Q: The target is a transcription regulator AsnC/Lrp ligand binding domain-containing protein from Paracoccaceae, possibly shown here as just one of its domains.
Target sequence: MRCVFVQFRCQPGKTYNVANDIYDREVVSELYSTSGEYDLIAKIYIPEDADVGHWLTEKLFDIPGISRTLTTMTFRAF
The binder is a nanobody, numbered straight along its chain. Starting sequence: QVQLVETGGGLVQPGGSLRLSCTASGFTDHFDIMTWYRQAPGKQRELVAVIDYDGEYTNYTDSVRGRFTISRDNTKNMVYLQMNSLKPEDTAVYYCNVFGSPSWGQGTQVTVSS

Predicted structure:
Amino acid sequence: MRCVFVQFRCQPGKTYNVANDIYDREVVSELYSTSGEYDLIAKIYIPEDADVGHWLTEKLFDIPGISRTLTTMTFRAF
Amino acid sequence: QVQLVETGGGLVQPGGSLRLSCTASGFTDHFDIMTWYRQAPGKQRELVAVIDYDGEYTNYTDSVRGRFTISRDNTKNMVYLQMNSLKPEDTAVYYCNVFGSPSWGQGTQVTVSS
């Protein structure tokens, strides 16, 4: 399993709805609201042999209320 | 809603080089993970290379590792694929895509003549 973090910027007033939709996809291990440029951060484990871009798109596409994402790959846990 | 335009394909001899470009545009000017795929006739679309937003993570399918280099320019919302030491098996239509986009561009044809 590969660990990635996805941050979501949500349209005004949509953060709770987006968080519920993300949670219902059953792909996040942790989901938090955040301050700053983004509204949510998700910790996601991806299969080692999966195409990250395709896997994330397939699992998280078509969630209304998302204006931006930022995906951060991880290399090493300390 | 996202438009993807691939350019830079062509006919090359084995051992040659090409540089592909992809421009992403749409309702946003911020594009997250960008990926190159290719599809040879009669085959499924396969991953070629992936790059994260800041360019610090890249990865490649084994058959192109060491020969292809993915890069991006976020000021232009472009991703590039530098293809060196091209082989006949690299012949395919090449597509780019972005995380969250269900649509594809028309792609750009790369043909490596043996």
Structures and outcomes alike are computed, not measured: each effect comes from comparing the interface scores a structure prediction model gives before and after a change. The first candidate carries H30D and F31Y in CDR1, the first variable loop, and F99L in CDR3, the third. How does it fare against the starting design, our first reference?

A: By the model, it is less likely to bind, so the reference stays as it is. H30D brings in a negative charge, F31Y adds a hydroxyl to an aromatic ring, and F99L swaps a ring for a smaller greasy chain. Neither design is placed reliably on the target, so no contacts can explain the drop or divide the blame.

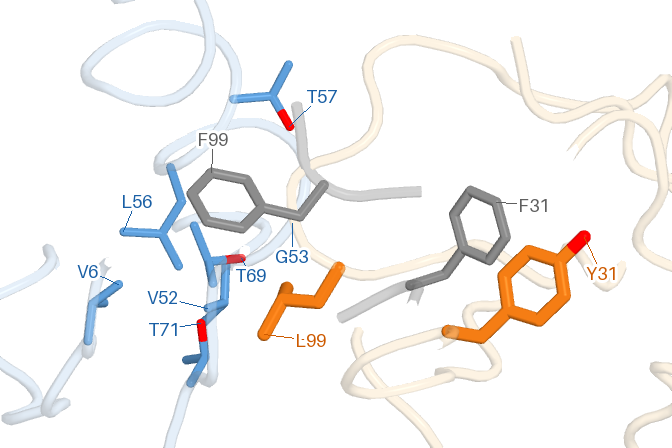
Close-up of F31Y and F99L, with the old side chains gray, the new ones orange and target residues such as V52, L56, T57 and T69 blue. In every panel, a dashed line is a polar contact in that particular model; the text follows the consensus of the predictions, so the two can differ.

Q: The next candidate makes I33L in CDR1 and P102K in CDR3. What does the model say?

A: The pair is predicted to improve binding by a large margin, and both replacements enter the reference. A dependable pose now appears. The binder's L33 rests against V52, T71 and M73 of the target, while K102 forms a salt bridge with the target's E58 and lies along F61. Lysine's positive charge suits an acidic partner, which proline could not offer, so that pairing probably contributes. The two replacements arrive together, though, and the starting design has no reliable contacts for comparison.

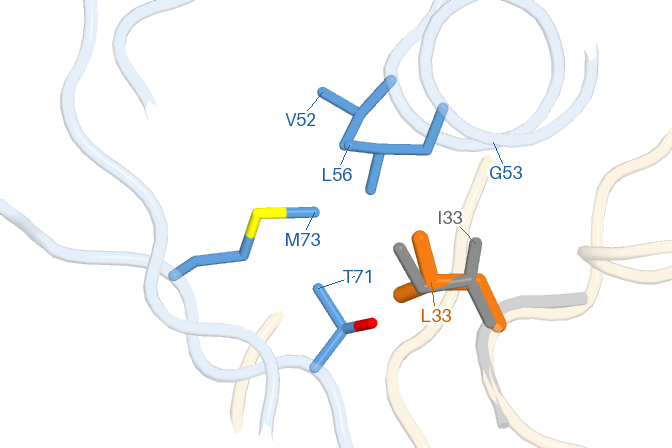
Close-up of I33L, old side chain gray and new one orange, near the target's V52, T71 and M73.

Q: From that reference, a candidate combines Y57W in CDR2, the second variable loop, with G100Q in CDR3. What follows?

A: It is predicted to be tolerated, with next to no change, and the reference is kept. Y57 hydrogen-bonds to the target's R2 and sits against M73 and F75; W57 gives up the bond but keeps the greasy contacts. At position 100 the binder's own backbone bonds to T57, and it still does so with glutamine there. Nearby, K102 gains contact with T57 while L33 loses M73. Tryptophan is also large and aromatic, which may be why the swap at 57 costs so little.

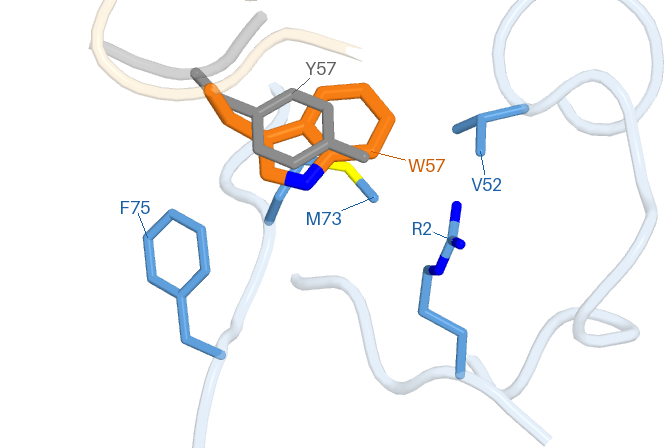
Close-up of Y57W, old side chain gray and new one orange, beside the target's R2, M73 and F75.

Q: The reference still has L33, F99 and G100. What if a candidate makes L33I, F99A and G100Y together?

A: This one is predicted to stabilize the complex, a plain gain, and all three replacements are carried forward. I33, the starting residue restored, touches G53 and T71 instead of V52, T71 and M73. F99 had lain against L56, T57 and T69; the small A99 meets F61. Y100 loses the backbone bond to T57, but its side chain reaches F61 and T69 and hydrogen-bonds to T69, including its backbone. There are costs: K102 swaps its E58 salt bridge and F61 contact for T57, and H30 drops a bond to T69's backbone. Trimming the bulk at 99 may let the loop settle differently, but no single replacement can be credited.

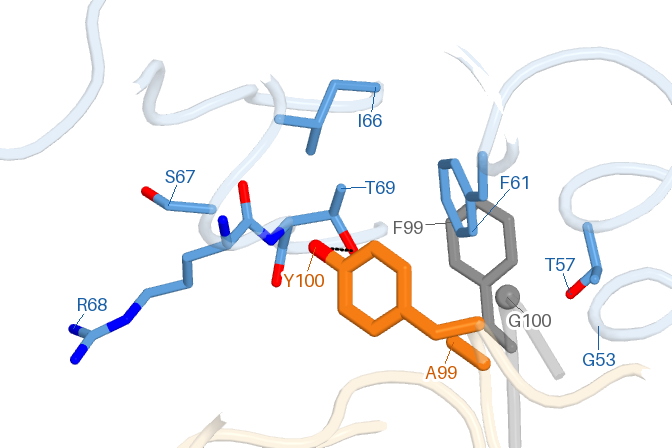
Close-up of F99A and G100Y, old side chains gray and new ones orange, around the target's T57, F61 and T69.

Q: Now T28V and I33L, both in CDR1. Does the model favor them?

A: No, the candidate is expected to hurt binding, and the reference keeps T28 and I33. T28 only brushes the target's S67, and V28 does the same. At 33, isoleucine's contact with G53 and T71 becomes leucine's with V52 and T71. The two side chains are equally greasy but differently branched, so shape may matter here more than greasiness. The contacts point to position 33 without proving it.

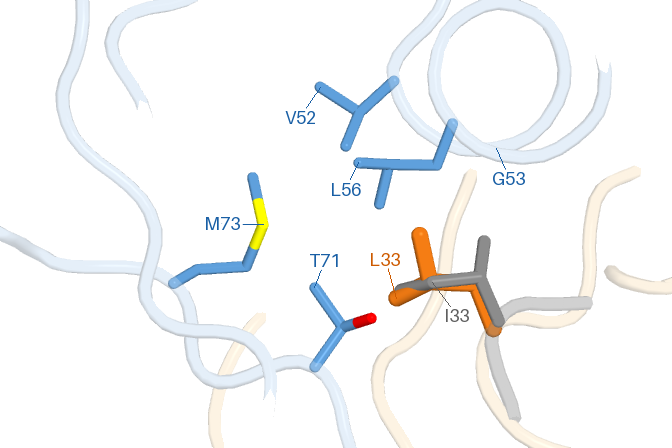
Close-up of I33L, old side chain gray and new one orange, with the target's V52, G53 and T71.

Q: Another candidate pairs Y57H in CDR2 with Y100W in CDR3. How does it compare?

A: It is predicted to be damaging, and heavily so; both tyrosines stay. In the reference, Y57 bonds to R2 and lies on M73 and F75, while Y100 rests on F61 and T69 and bonds to T69. With H57 and W100, the model can no longer place the binder with any certainty. Tryptophan is bulkier than tyrosine and may not fit at 100, but histidine at 57 could equally be at fault.

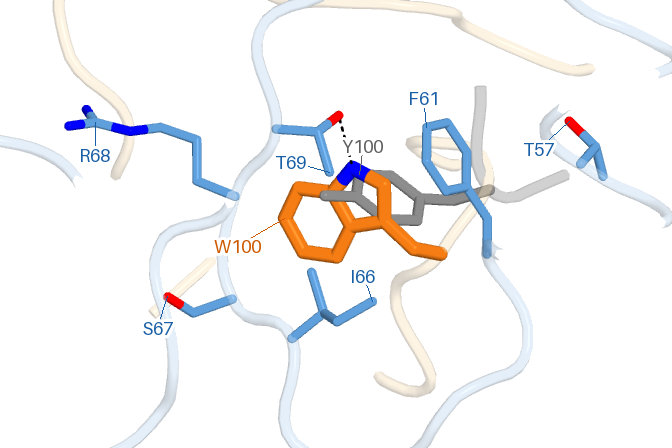
Close-up of Y100W, old side chain gray and new one orange, near the target's F61, S67 and T69.

Q: What about D29R and D32K in CDR1, joined by Y53F in CDR2?

A: The trio is predicted to destabilize the complex strongly, so the reference is unchanged. D29 forms a salt bridge with the target's R68. D32 lies along T69, L70 and T71, with hydrogen bonds to T69 and T71. Y53 leans on L70. None of these contacts can be relied on in the candidate. Arginine at 29 would set one positive charge against another, a likely source of trouble. Y53F only removes a hydroxyl and looks the mildest, though nothing here tests it alone.

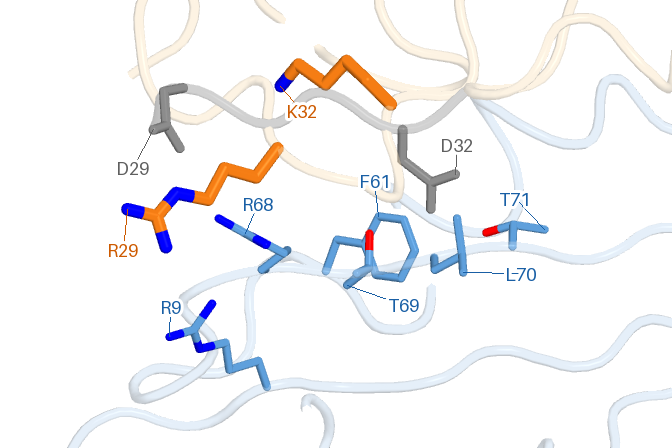
Close-up of D29R and D32K laid onto the reference's pose, old side chains gray and new ones orange, facing the target's R68, T69 and T71.

Q: A further candidate puts tyrosine at two CDR1 positions, H30Y and D32Y. What is its outcome?

A: The model expects it to bind far less well, and H30 and D32 remain. H30 sits against the target's R68, and D32 holds its bonds to T69 and T71. With both tyrosines in place, no trustworthy arrangement is found. Tyrosine can form hydrogen bonds too, but it is much larger than aspartate, so crowding at 32 is a reasonable suspicion. The share due to H30Y is unknown.

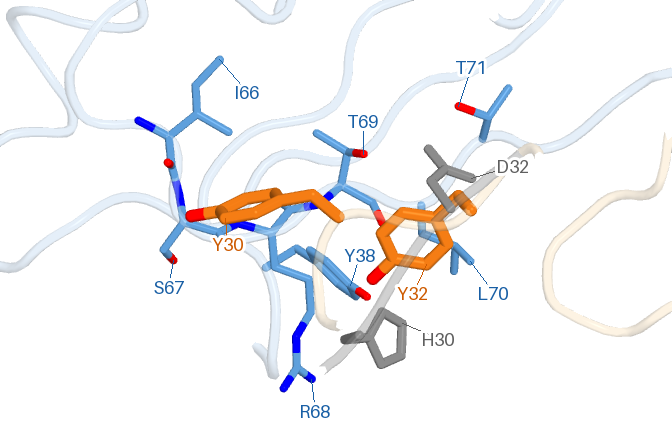
Close-up of H30Y and D32Y laid onto the reference's pose, old side chains gray and new ones orange, near the target's R68, T69 and T71.

Q: Then D29F in CDR1 with Y100M in CDR3?

A: Together they are predicted to impair binding severely, and neither is adopted. D29 had its salt bridge with R68, and Y100 its contacts with F61 and T69 and its bonds to T69. The model gives no dependable placement for F29 or M100. Phenylalanine carries no charge to pair with R68, and methionine has no hydroxyl, so the loss of polar partners is a plausible common cause.

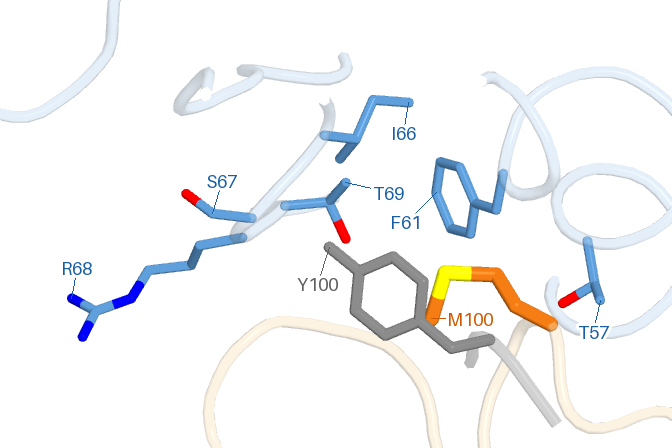
Close-up of Y100M laid onto the reference's pose, old side chain gray and new one orange, by the target's T57, F61 and T69.

Q: What does the model make of I33V in CDR1 with E56K and Y57F in CDR2?

A: It predicts a large loss, and the reference stands. Yet the contacts barely move. V33 still meets G53 and T71, K56 grazes F75 just as E56 did, and F57 stays against M73 and F75. What disappears is Y57's hydrogen bond to R2, since phenylalanine lacks the hydroxyl. That may contribute, but W57 gave up the same bond at little cost in an earlier background. The contacts do not account for a fall this large.

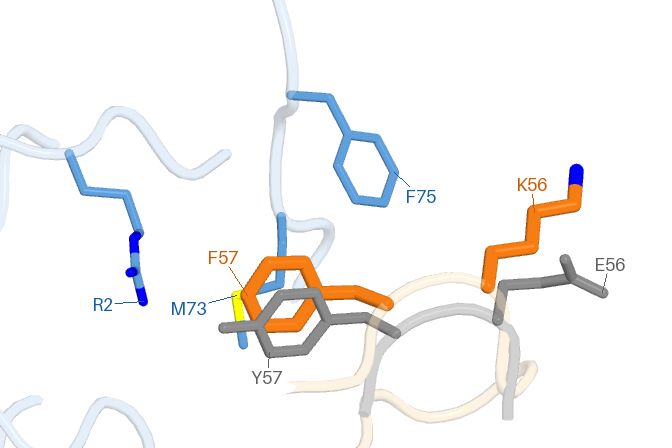
Close-up of E56K and Y57F, old side chains gray and new ones orange, beside the target's R2, M73 and F75.

Q: Next come D29Q, Y57L and Y100T, one in each variable loop. How do they do?

A: They are predicted to be very damaging as a set, and all three original residues stay. At stake are D29's salt bridge with R68, Y57's bond to R2 and its contact with M73 and F75, and Y100's hold on F61 and T69. No reliable pose survives. Glutamine is polar but uncharged, so it cannot replace the salt bridge; how much the shorter side chains at 57 and 100 add cannot be separated.

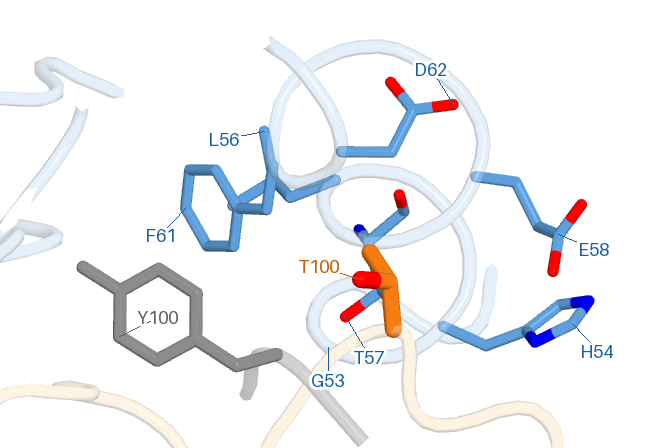
Close-up of Y100T laid onto the reference's pose, old side chain gray and new one orange, near the target's T57, E58 and F61.

Q: T28V returns, this time with Y100G. What happens?

A: The candidate is predicted to be advantageous, a plain step up, and V28 and G100 join the reference. V28 still just grazes S67. Removing tyrosine gives up its contacts with F61 and T69, but the backbone at G100 bonds to T57 again. H30 regains a side-chain bond to T69's backbone, and A99 now also touches G53. Glycine's lack of a side chain may let the loop come close enough for these contacts. V28's own share is unclear, though its presence here suggests it was not the main problem beside L33.

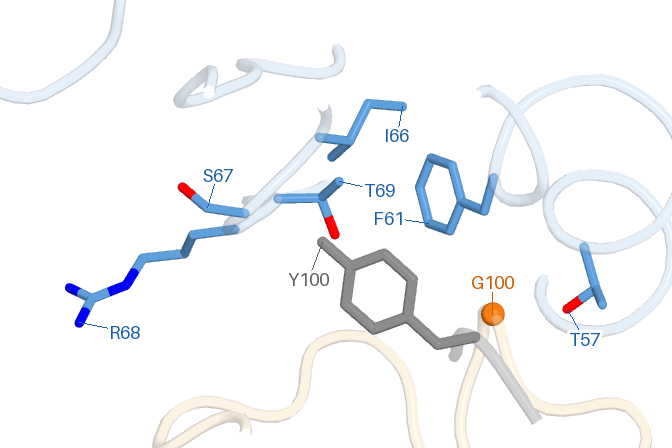
Close-up of Y100G, old side chain gray and new backbone position orange, near the target's T57, F61 and T69.

Q: Against this new reference, what do D32I and I33L do, side by side in CDR1?

A: They are expected to hurt badly, so D32 and I33 are retained. D32 still bonds to T69 and T71 and lies along that strand, with I33 against G53 and T71. Neither replacement is given a dependable position. Isoleucine cannot make aspartate's hydrogen bonds, which is the likelier cause, but L33 may add to the harm.

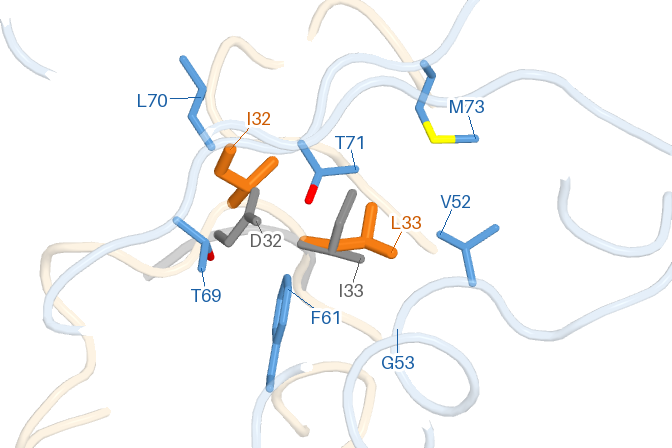
Close-up of D32I and I33L laid onto the reference's pose, old side chains gray and new ones orange, facing the target's G53, T69 and T71.

Q: And I33Y in CDR1 with G100K in CDR3?

A: By the model, this candidate is much less likely to bind, and the reference holds. I33's contact with G53 and T71 and G100's backbone bond to T57 both vanish from any reliable picture. Each replacement puts a far larger side chain where a smaller one sat, so crowding is a fair guess, at either site or both.

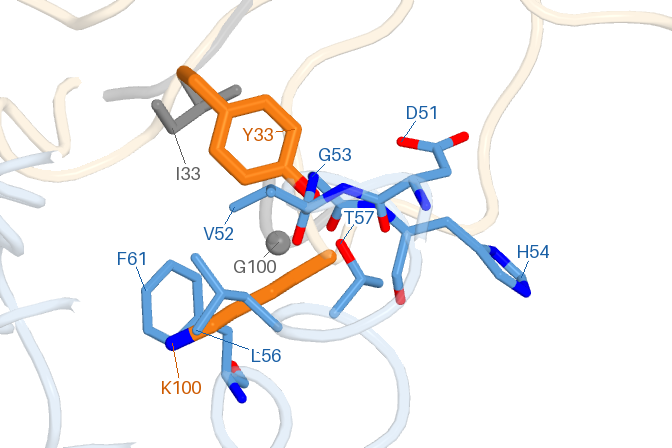
Close-up of I33Y and G100K laid onto the reference's pose, old side chains gray and new ones orange, near the target's G53, T57 and F61.

Q: What of H30M in CDR1 with G100F in CDR3?

A: The prediction is a severe weakening, and both are left out. H30 had rested on R68 and bonded to T69's backbone; M30 finds no lasting contact. F100 does lie against F61 and T69, but the backbone bond to T57 is gone. The disturbance spreads: D29 loses its salt bridge with R68, I33 its contact with G53, and Y57 its contact with R2. New greasy contact at 100 apparently does not repay those losses, though either replacement could have set them off.

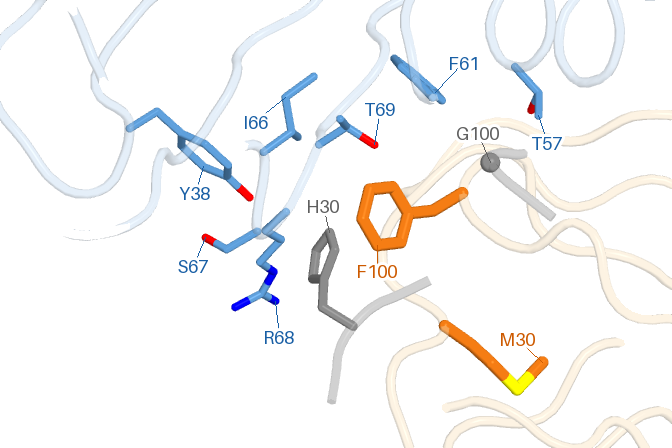
Close-up of H30M and G100F, old side chains gray and new ones orange, around the target's T57, F61, R68 and T69.

Q: One candidate combines D29Q with G100K. Where does it land?

A: Far below the reference, with binding predicted to be strongly impaired, so D29 and G100 stay. The salt bridge to R68 and the backbone bond to T57 are both lost along with any trustworthy pose. Glutamine's missing charge is again a likely factor, but lysine at 100 is an equally open suspect.

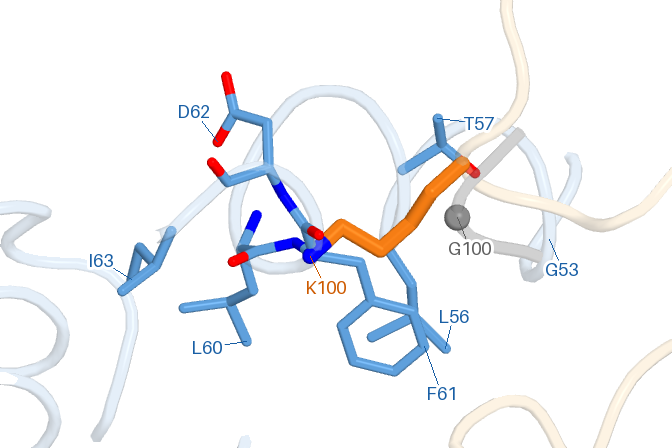
Close-up of G100K laid onto the reference's pose, old side chain gray and new one orange, near the target's T57, F61 and D62.

Q: Which design is best overall, and how does it differ from the start?

A: It is the reference set by T28V with Y100G, and it is predicted to bind far better than the starting design, in a confidently modelled pose. It differs at V28, A99 and K102; positions 33 and 100 were changed along the way and returned to their original residues.
Final sequence: QVQLVETGGGLVQPGGSLRLSCTASGFVDHFDIMTWYRQAPGKQRELVAVIDYDGEYTNYTDSVRGRFTISRDNTKNMVYLQMNSLKPEDTAVYYCNVAGSKSWGQGTQVTVSS

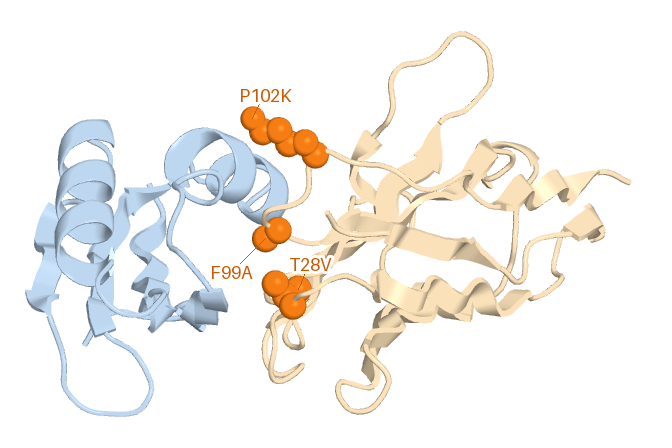
The whole final complex, target pale blue and binder pale orange, with the side chains that differ from the start as orange spheres.

Q: What, then, does this target want from a binder?

A: The predictions favor a CDR1 that lines up along the target's R68 to T71 stretch. Position 29 should be acidic, to pair with R68; arginine, phenylalanine and glutamine all appear only in candidates that fall sharply. Position 32 also favors aspartate, compact and able to bond to T69 and T71; lysine, tyrosine and isoleucine fare badly there. H30 seems worth keeping for R68 and T69. Position 33 favors a mid-sized greasy residue against G53 and T71. Isoleucine looks safest, since leucine's record is mixed and tyrosine's is poor.

In CDR2, position 57 favors a large aromatic side chain against M73 and F75. Tyrosine adds a bond to R2, and tryptophan is tolerated in one background. Y53 leans on L70, and framework residues Y37 and L47 support the edge at D51.

In CDR3, small residues look best at 99 and 100: alanine beside G53 and F61, and glycine with its backbone bonded to T57. Tyrosine worked at 100 for a time and glutamine was tolerated earlier, but tryptophan, methionine, threonine, lysine and phenylalanine all accompany large losses. Lysine at 102 is favored, first beside E58 and later against T57.

The things to avoid are losing the acids at 29 and 32 and adding bulk at 100. Because every candidate combined replacements, these are leanings from predictions, not isolated effects.